Scientist: The target is a PPC domain-containing protein from an unclassified Bacteriovorax: MEVKQLTESQFFIRLDRGEKVNETLKKYCIDNDIKCARIHGLGALENVELGYYDYHKDIYSSRLFEKEFELLSMEGNISMMEGEPFVHLHVSLSDEEYRAFGGHMFDGEVAVTVECWIEVFDHTFIRHKGDKDKFRPISFK

The starting antibody Fv is: VH: EVQLQQSGAELVRPGASVKLSCTASGFTFTSYLIHWVKQRPEQGLEWIGRIVPGSGGTRYAPKFQDKATITADTSSNTAYLQLSSLTSEDTAVYYCTRKERFSFRGLDYWGQGTTLTVSS VL: DIQMTQTTSSLSASLGDRVTISCRASQDISSQLNWYQQKPDGTVKLLIYYADTLQSGVPSRFSGSGSGTDYSLTISNLEQEDIATYFCQQSMTSPLTFGGGTKVEIK

Colleague: All structures and effects here are computed, not measured, with each outcome drawn from comparing predicted interfaces.

Scientist: Numbering each chain sequentially, the first step is S to E at HC position 103 and F to Y at HC 104, in CDR-H3. HC S103 grazes the target, while HC F104 packs against target M81, E82, R127 to K129 and R136. Is that a predicted help or hindrance?

Colleague: A large hindrance, with no reliable pose. The added charge or hydroxyl may fit this enclosed site poorly. The starting design stays.

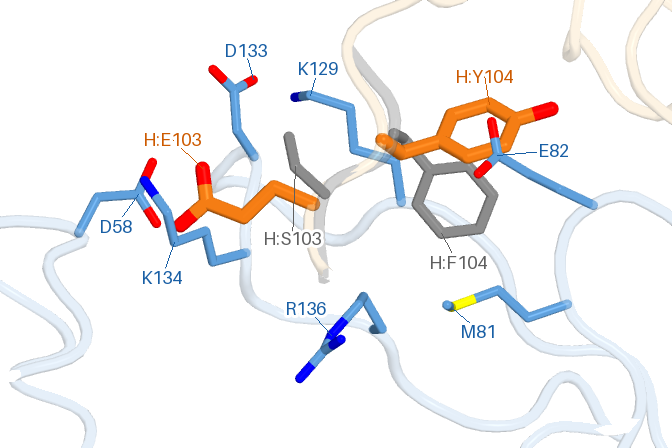
HC S103E and F104Y, overlaid on the earlier pose near target E82, D133 and K134, with old side chains gray, new ones orange and target residues blue. Dashes in these pictures mark polar contacts in a single prediction; a bond that most other predictions lack is treated as absent in the text.

Scientist: Next is E to D at HC 100, which salt-bridges target K134, and S to K at LC 94, which brushes target G83. Which way does predicted affinity shift?

Colleague: Sharply upward, making this the best design so far. LC K94 salt-bridges target E84, hydrogen-bonds to the E82 backbone and packs against G83. HC D100 has no steady contact, and CDR-H3 loses a backbone bond to target D133 while gaining one to R136. A lysine complementing the acidic patch plausibly explains the gain, though neither substitution is isolated.

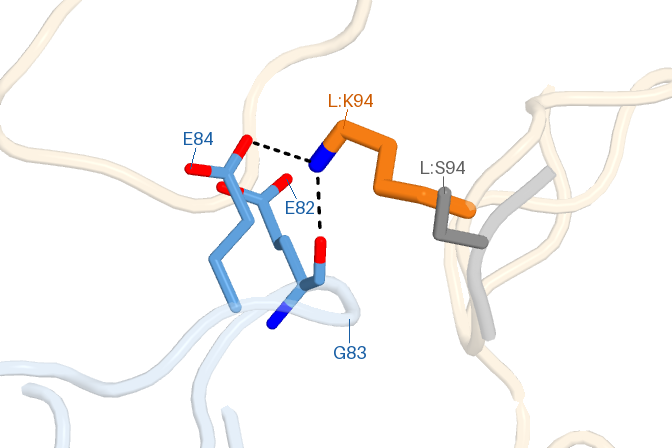
LC S94K beside target E82, G83 and E84.

Scientist: Take S to D at HC 55 and Y to M at LC 49. The old residues hydrogen-bond to target E23 and D133, respectively. Is the modelled binding weaker?

Colleague: Yes, much weaker, and no dependable pose emerges. Aspartate may repel E23, and methionine lacks tyrosine's hydrogen-bonding hydroxyl. Neither is kept.

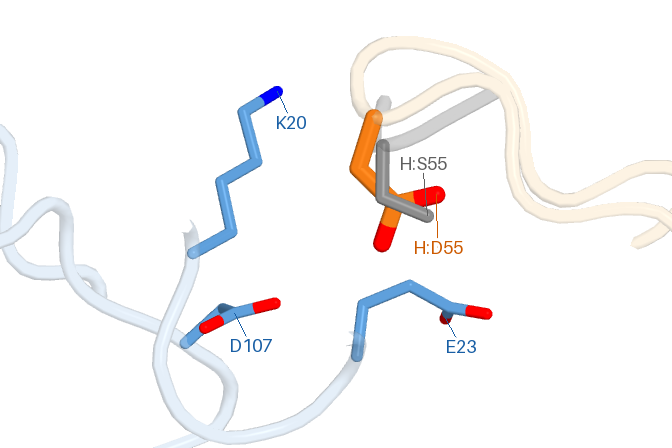
HC S55D, placed on the earlier pose near target K20, E23 and D107.

Scientist: Now M to A at LC 92 and K to N at LC 94, in CDR-L3. The methionine packs against target I126 and shares a backbone bond with G83; the lysine pairs with E84. True or false: the predictions favor this.

Colleague: False; they strongly disfavor it. LC A92 keeps the backbone bond but loses I126, and LC N94 offers E84 only a hydrogen bond. LC S91 gains a backbone bond to G83, while HC S55 loses its bond to E23. The reduced packing and missing charge probably cost most.

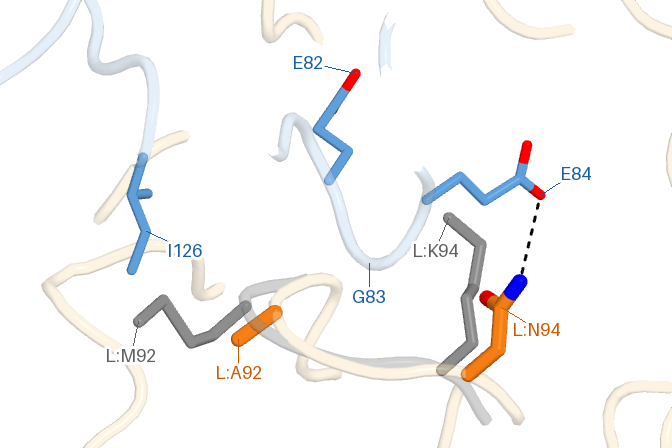
LC M92A and K94N with target E82, G83, E84 and I126.

Scientist: Suppose K to N at LC 94 comes with K to D at HC 99, giving up salt bridges to target E84 and E82. Is that expected to bind more or less avidly?

Colleague: Far less avidly, without a credible pose. Removing both positive charges and adding a negative one likely clashes with this acidic stretch.

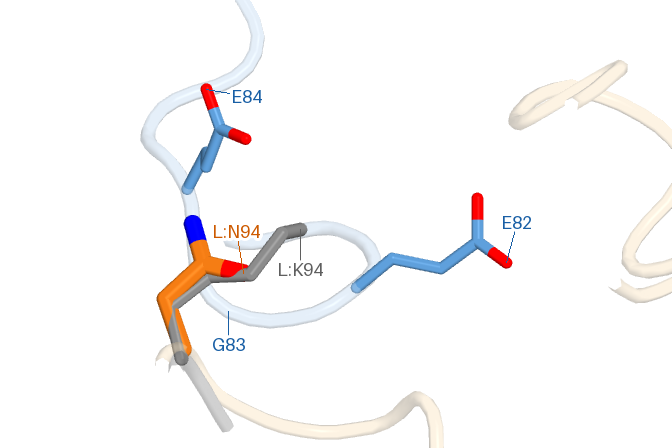
LC K94N, superimposed on the earlier pose at target E82 to E84.

Scientist: I'm considering G to Q at HC 54, whose backbone bonds to target K20, with K to V at HC 99, the partner of E82. Is it predicted to be better or worse than the best design so far?

Colleague: Much worse, and its placement is uncertain. Valine cannot hydrogen-bond to E82 through its side chain, and CDR-H2 may need glycine's flexibility.

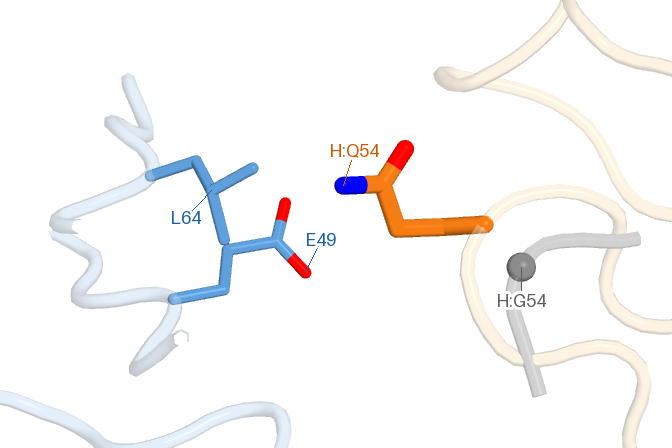
HC G54Q with target E49 and L64.

Scientist: What's the computed verdict on S to M at HC 103, now nestled against target D133 and K134, plus K to S at LC 94, the partner of E84?

Colleague: A major hindrance, with no trustworthy pose. Methionine may be too bulky there, and serine gives up the salt bridge.

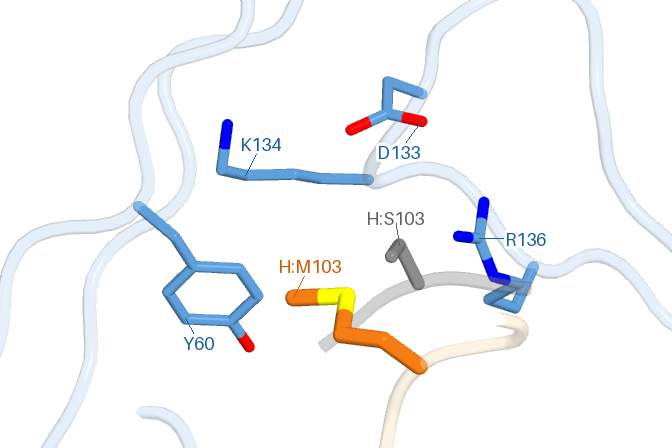
HC S103M near target Y60, D133, K134 and R136.

Scientist: Then comes R to L at HC 101, which salt-bridges target E49, and Q to E at LC 32, which skims target E82, I126 and R127. Where does expected affinity go?

Colleague: Steeply downward, and the pose is unresolved. Leucine cannot pair with E49, and the new glutamate might repel E82. We still keep just HC D100 and LC K94.

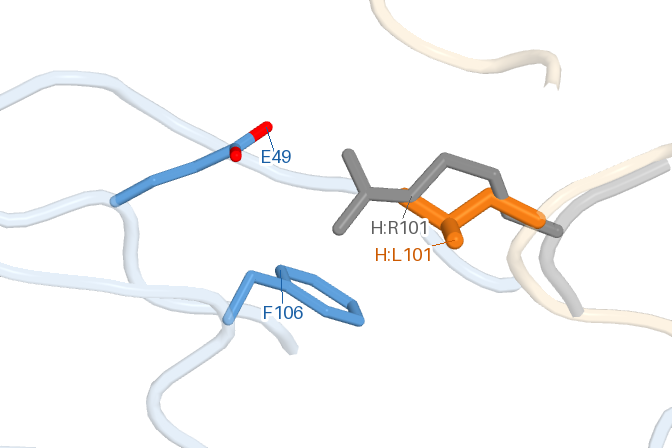
HC R101L, mapped onto the earlier pose beside target E49 and F106.

Scientist: Try K to H at HC 99, replacing the salt bridge to target E82, and F to M at HC 102, which rests against target Y60, F106 and K134. Does predicted binding weaken?

Colleague: No, it strengthens, and this becomes the best design so far. HC H99 hydrogen-bonds to E82. HC M102 keeps Y60 and F106, loses K134 and makes a backbone bond to R136. So a hydrogen bond may suffice at HC 99, and HC 102 apparently needs no ring, but the credit can't be divided.

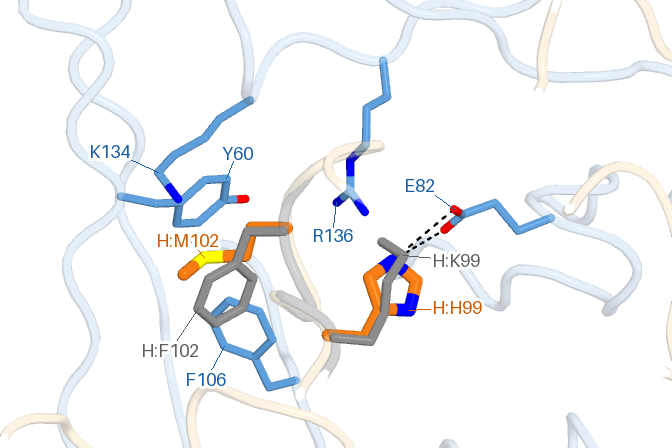
HC K99H and F102M with target Y60, E82, F106, K134 and R136.

Scientist: True or false: modelled binding benefits from S to Y at LC 91, which lightly touches target E82 and G83, with K to N at LC 94, which grips E82 to E84.

Colleague: False; it suffers greatly. Neither new residue holds a steady contact. HC S55 also loses its packing against target E23, and LC Y50 its bond to K129. Tyrosine may crowd the site, and the lysine's charge is gone again.

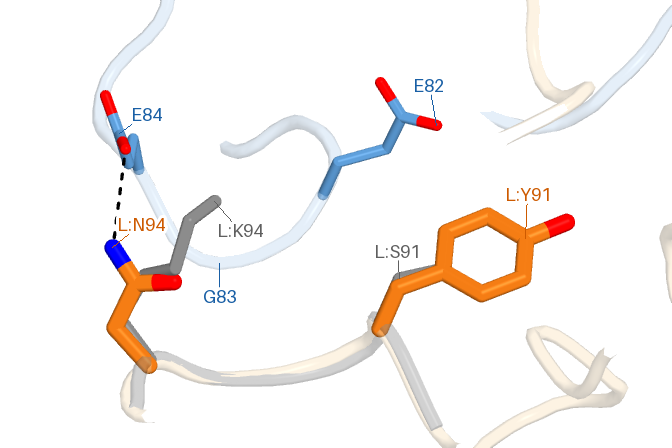
LC S91Y and K94N by target E82, G83 and E84.

Scientist: Consider R to L at HC 59, which lies against target E84, and M to D at HC 102, against Y60 and F106. More or less avid, by prediction?

Colleague: More avid, so both carry forward. HC L59 still packs against E84. HC D102 retains its predecessor's contacts and adds packing against target K134. Its negative charge may suit the nearby K134 and R136, although it forms no salt bridge, and the leucine could contribute too.

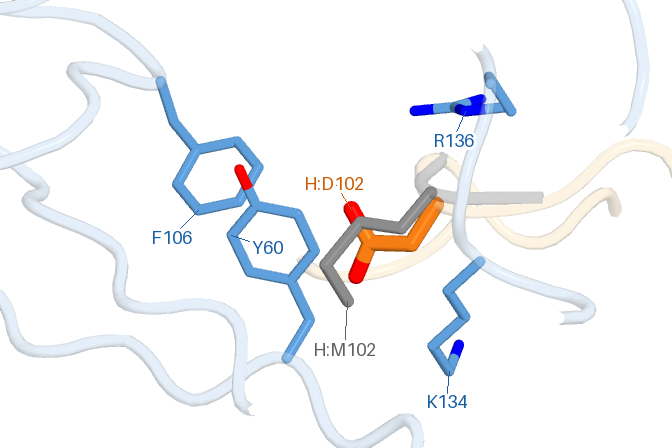
HC M102D among target Y60, F106, K134 and R136.

Scientist: Before ordering S to K at HC 55, which bonds to target E23, with R to D at HC 105, which salt-bridges target D133, should I expect better or worse binding?

Colleague: The prediction is far worse, with no settled pose. Aspartate likely repels D133. Lysine could complement E23 in principle, but may be too long.

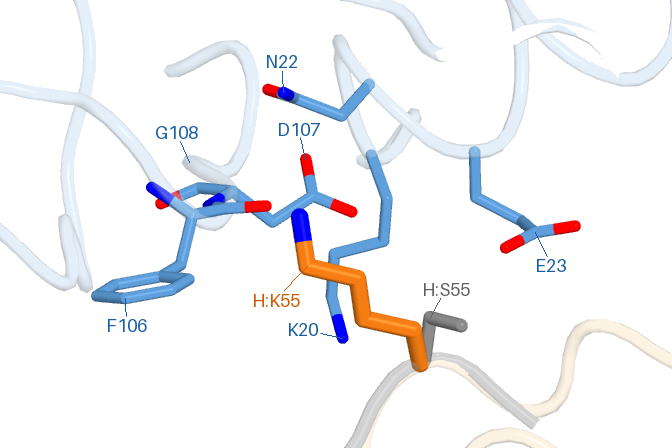
HC S55K, set on the earlier pose near target K20, E23 and D107.

Scientist: How about L to F at HC 59, against target E84, and Y to S at LC 50, which packs against target H128 and K129 and bonds to the K129 backbone? A predicted help or hindrance?

Colleague: A severe hindrance, lacking a reliable pose. Serine probably cannot cover the loop as tyrosine does, and phenylalanine may crowd E84.

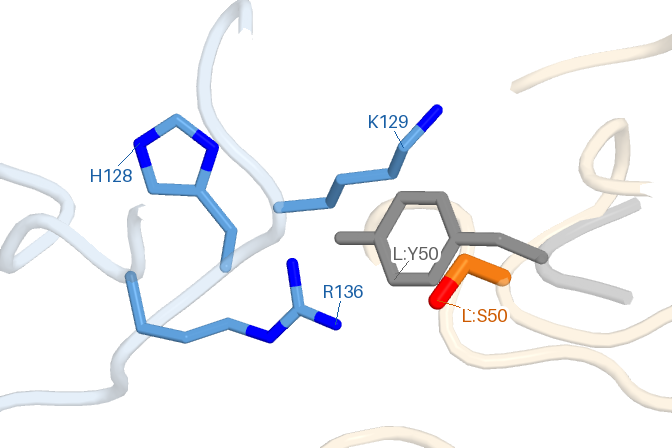
LC Y50S near target H128, K129 and R136.

Scientist: Take F to M at HC 104, tucked among target M81, E82, R127 to K129 and R136, and Y to D at LC 49, which bonds to target D133. Which way does computed affinity move?

Colleague: Far downward, and the pose is doubtful. Methionine may fill the site less well than the ring, and aspartate likely repels D133.

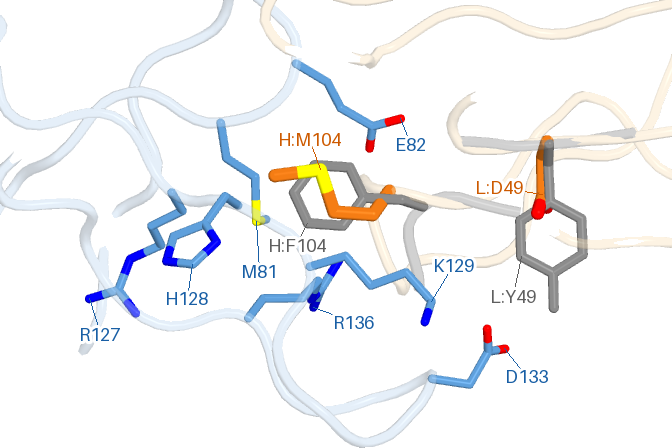
HC F104M and LC Y49D, overlaid on the earlier pose with target M81, H128, K129 and D133.

Scientist: Which design is best overall?

Colleague: The one with HC L59, H99, D100 and D102 and LC K94. It is predicted to bind far better than the start, with a confidently modelled interface in which HC D100 salt-bridges target K134: VH: EVQLQQSGAELVRPGASVKLSCTASGFTFTSYLIHWVKQRPEQGLEWIGRIVPGSGGTLYAPKFQDKATITADTSSNTAYLQLSSLTSEDTAVYYCTRHDRDSFRGLDYWGQGTTLTVSS VL: DIQMTQTTSSLSASLGDRVTISCRASQDISSQLNWYQQKPDGTVKLLIYYADTLQSGVPSRFSGSGSGTDYSLTISNLEQEDIATYFCQQSMTKPLTFGGGTKVEIK

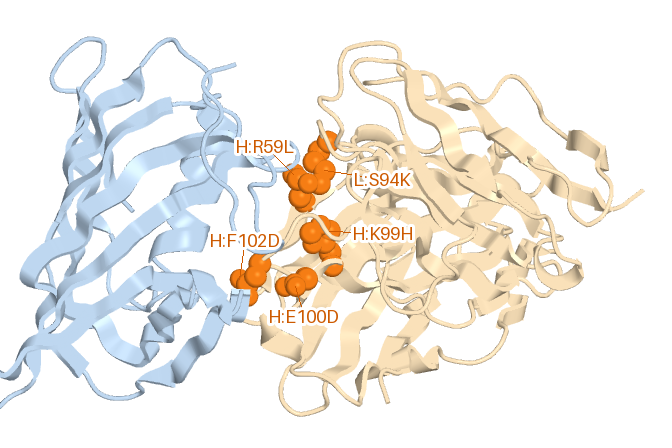
The whole final complex, with the target pale blue, the binder pale orange and side chains that differ from the start as orange spheres.

Scientist: What does this target want from a binder?

Colleague: The predictions favor lysine at LC 94 and a hydrogen-bond donor at HC 99 for the target's acidic E82 to E84 stretch. They favor arginines at HC 50, 101 and 105 opposite target E84, E49 and D133, and aspartates at HC 100 and 102 near K134. Packing comes from HC F104, HC L59, LC M92 and the hydrogen-bonding tyrosines at LC 49 and 50, while HC 54, HC 55, HC 103 and LC 91 appear best kept small.

They argue against acids facing target E23, E82 or D133, and against giving up LC K94 or those aromatic rings. Since all substitutions came in pairs, each single-position preference remains an inference.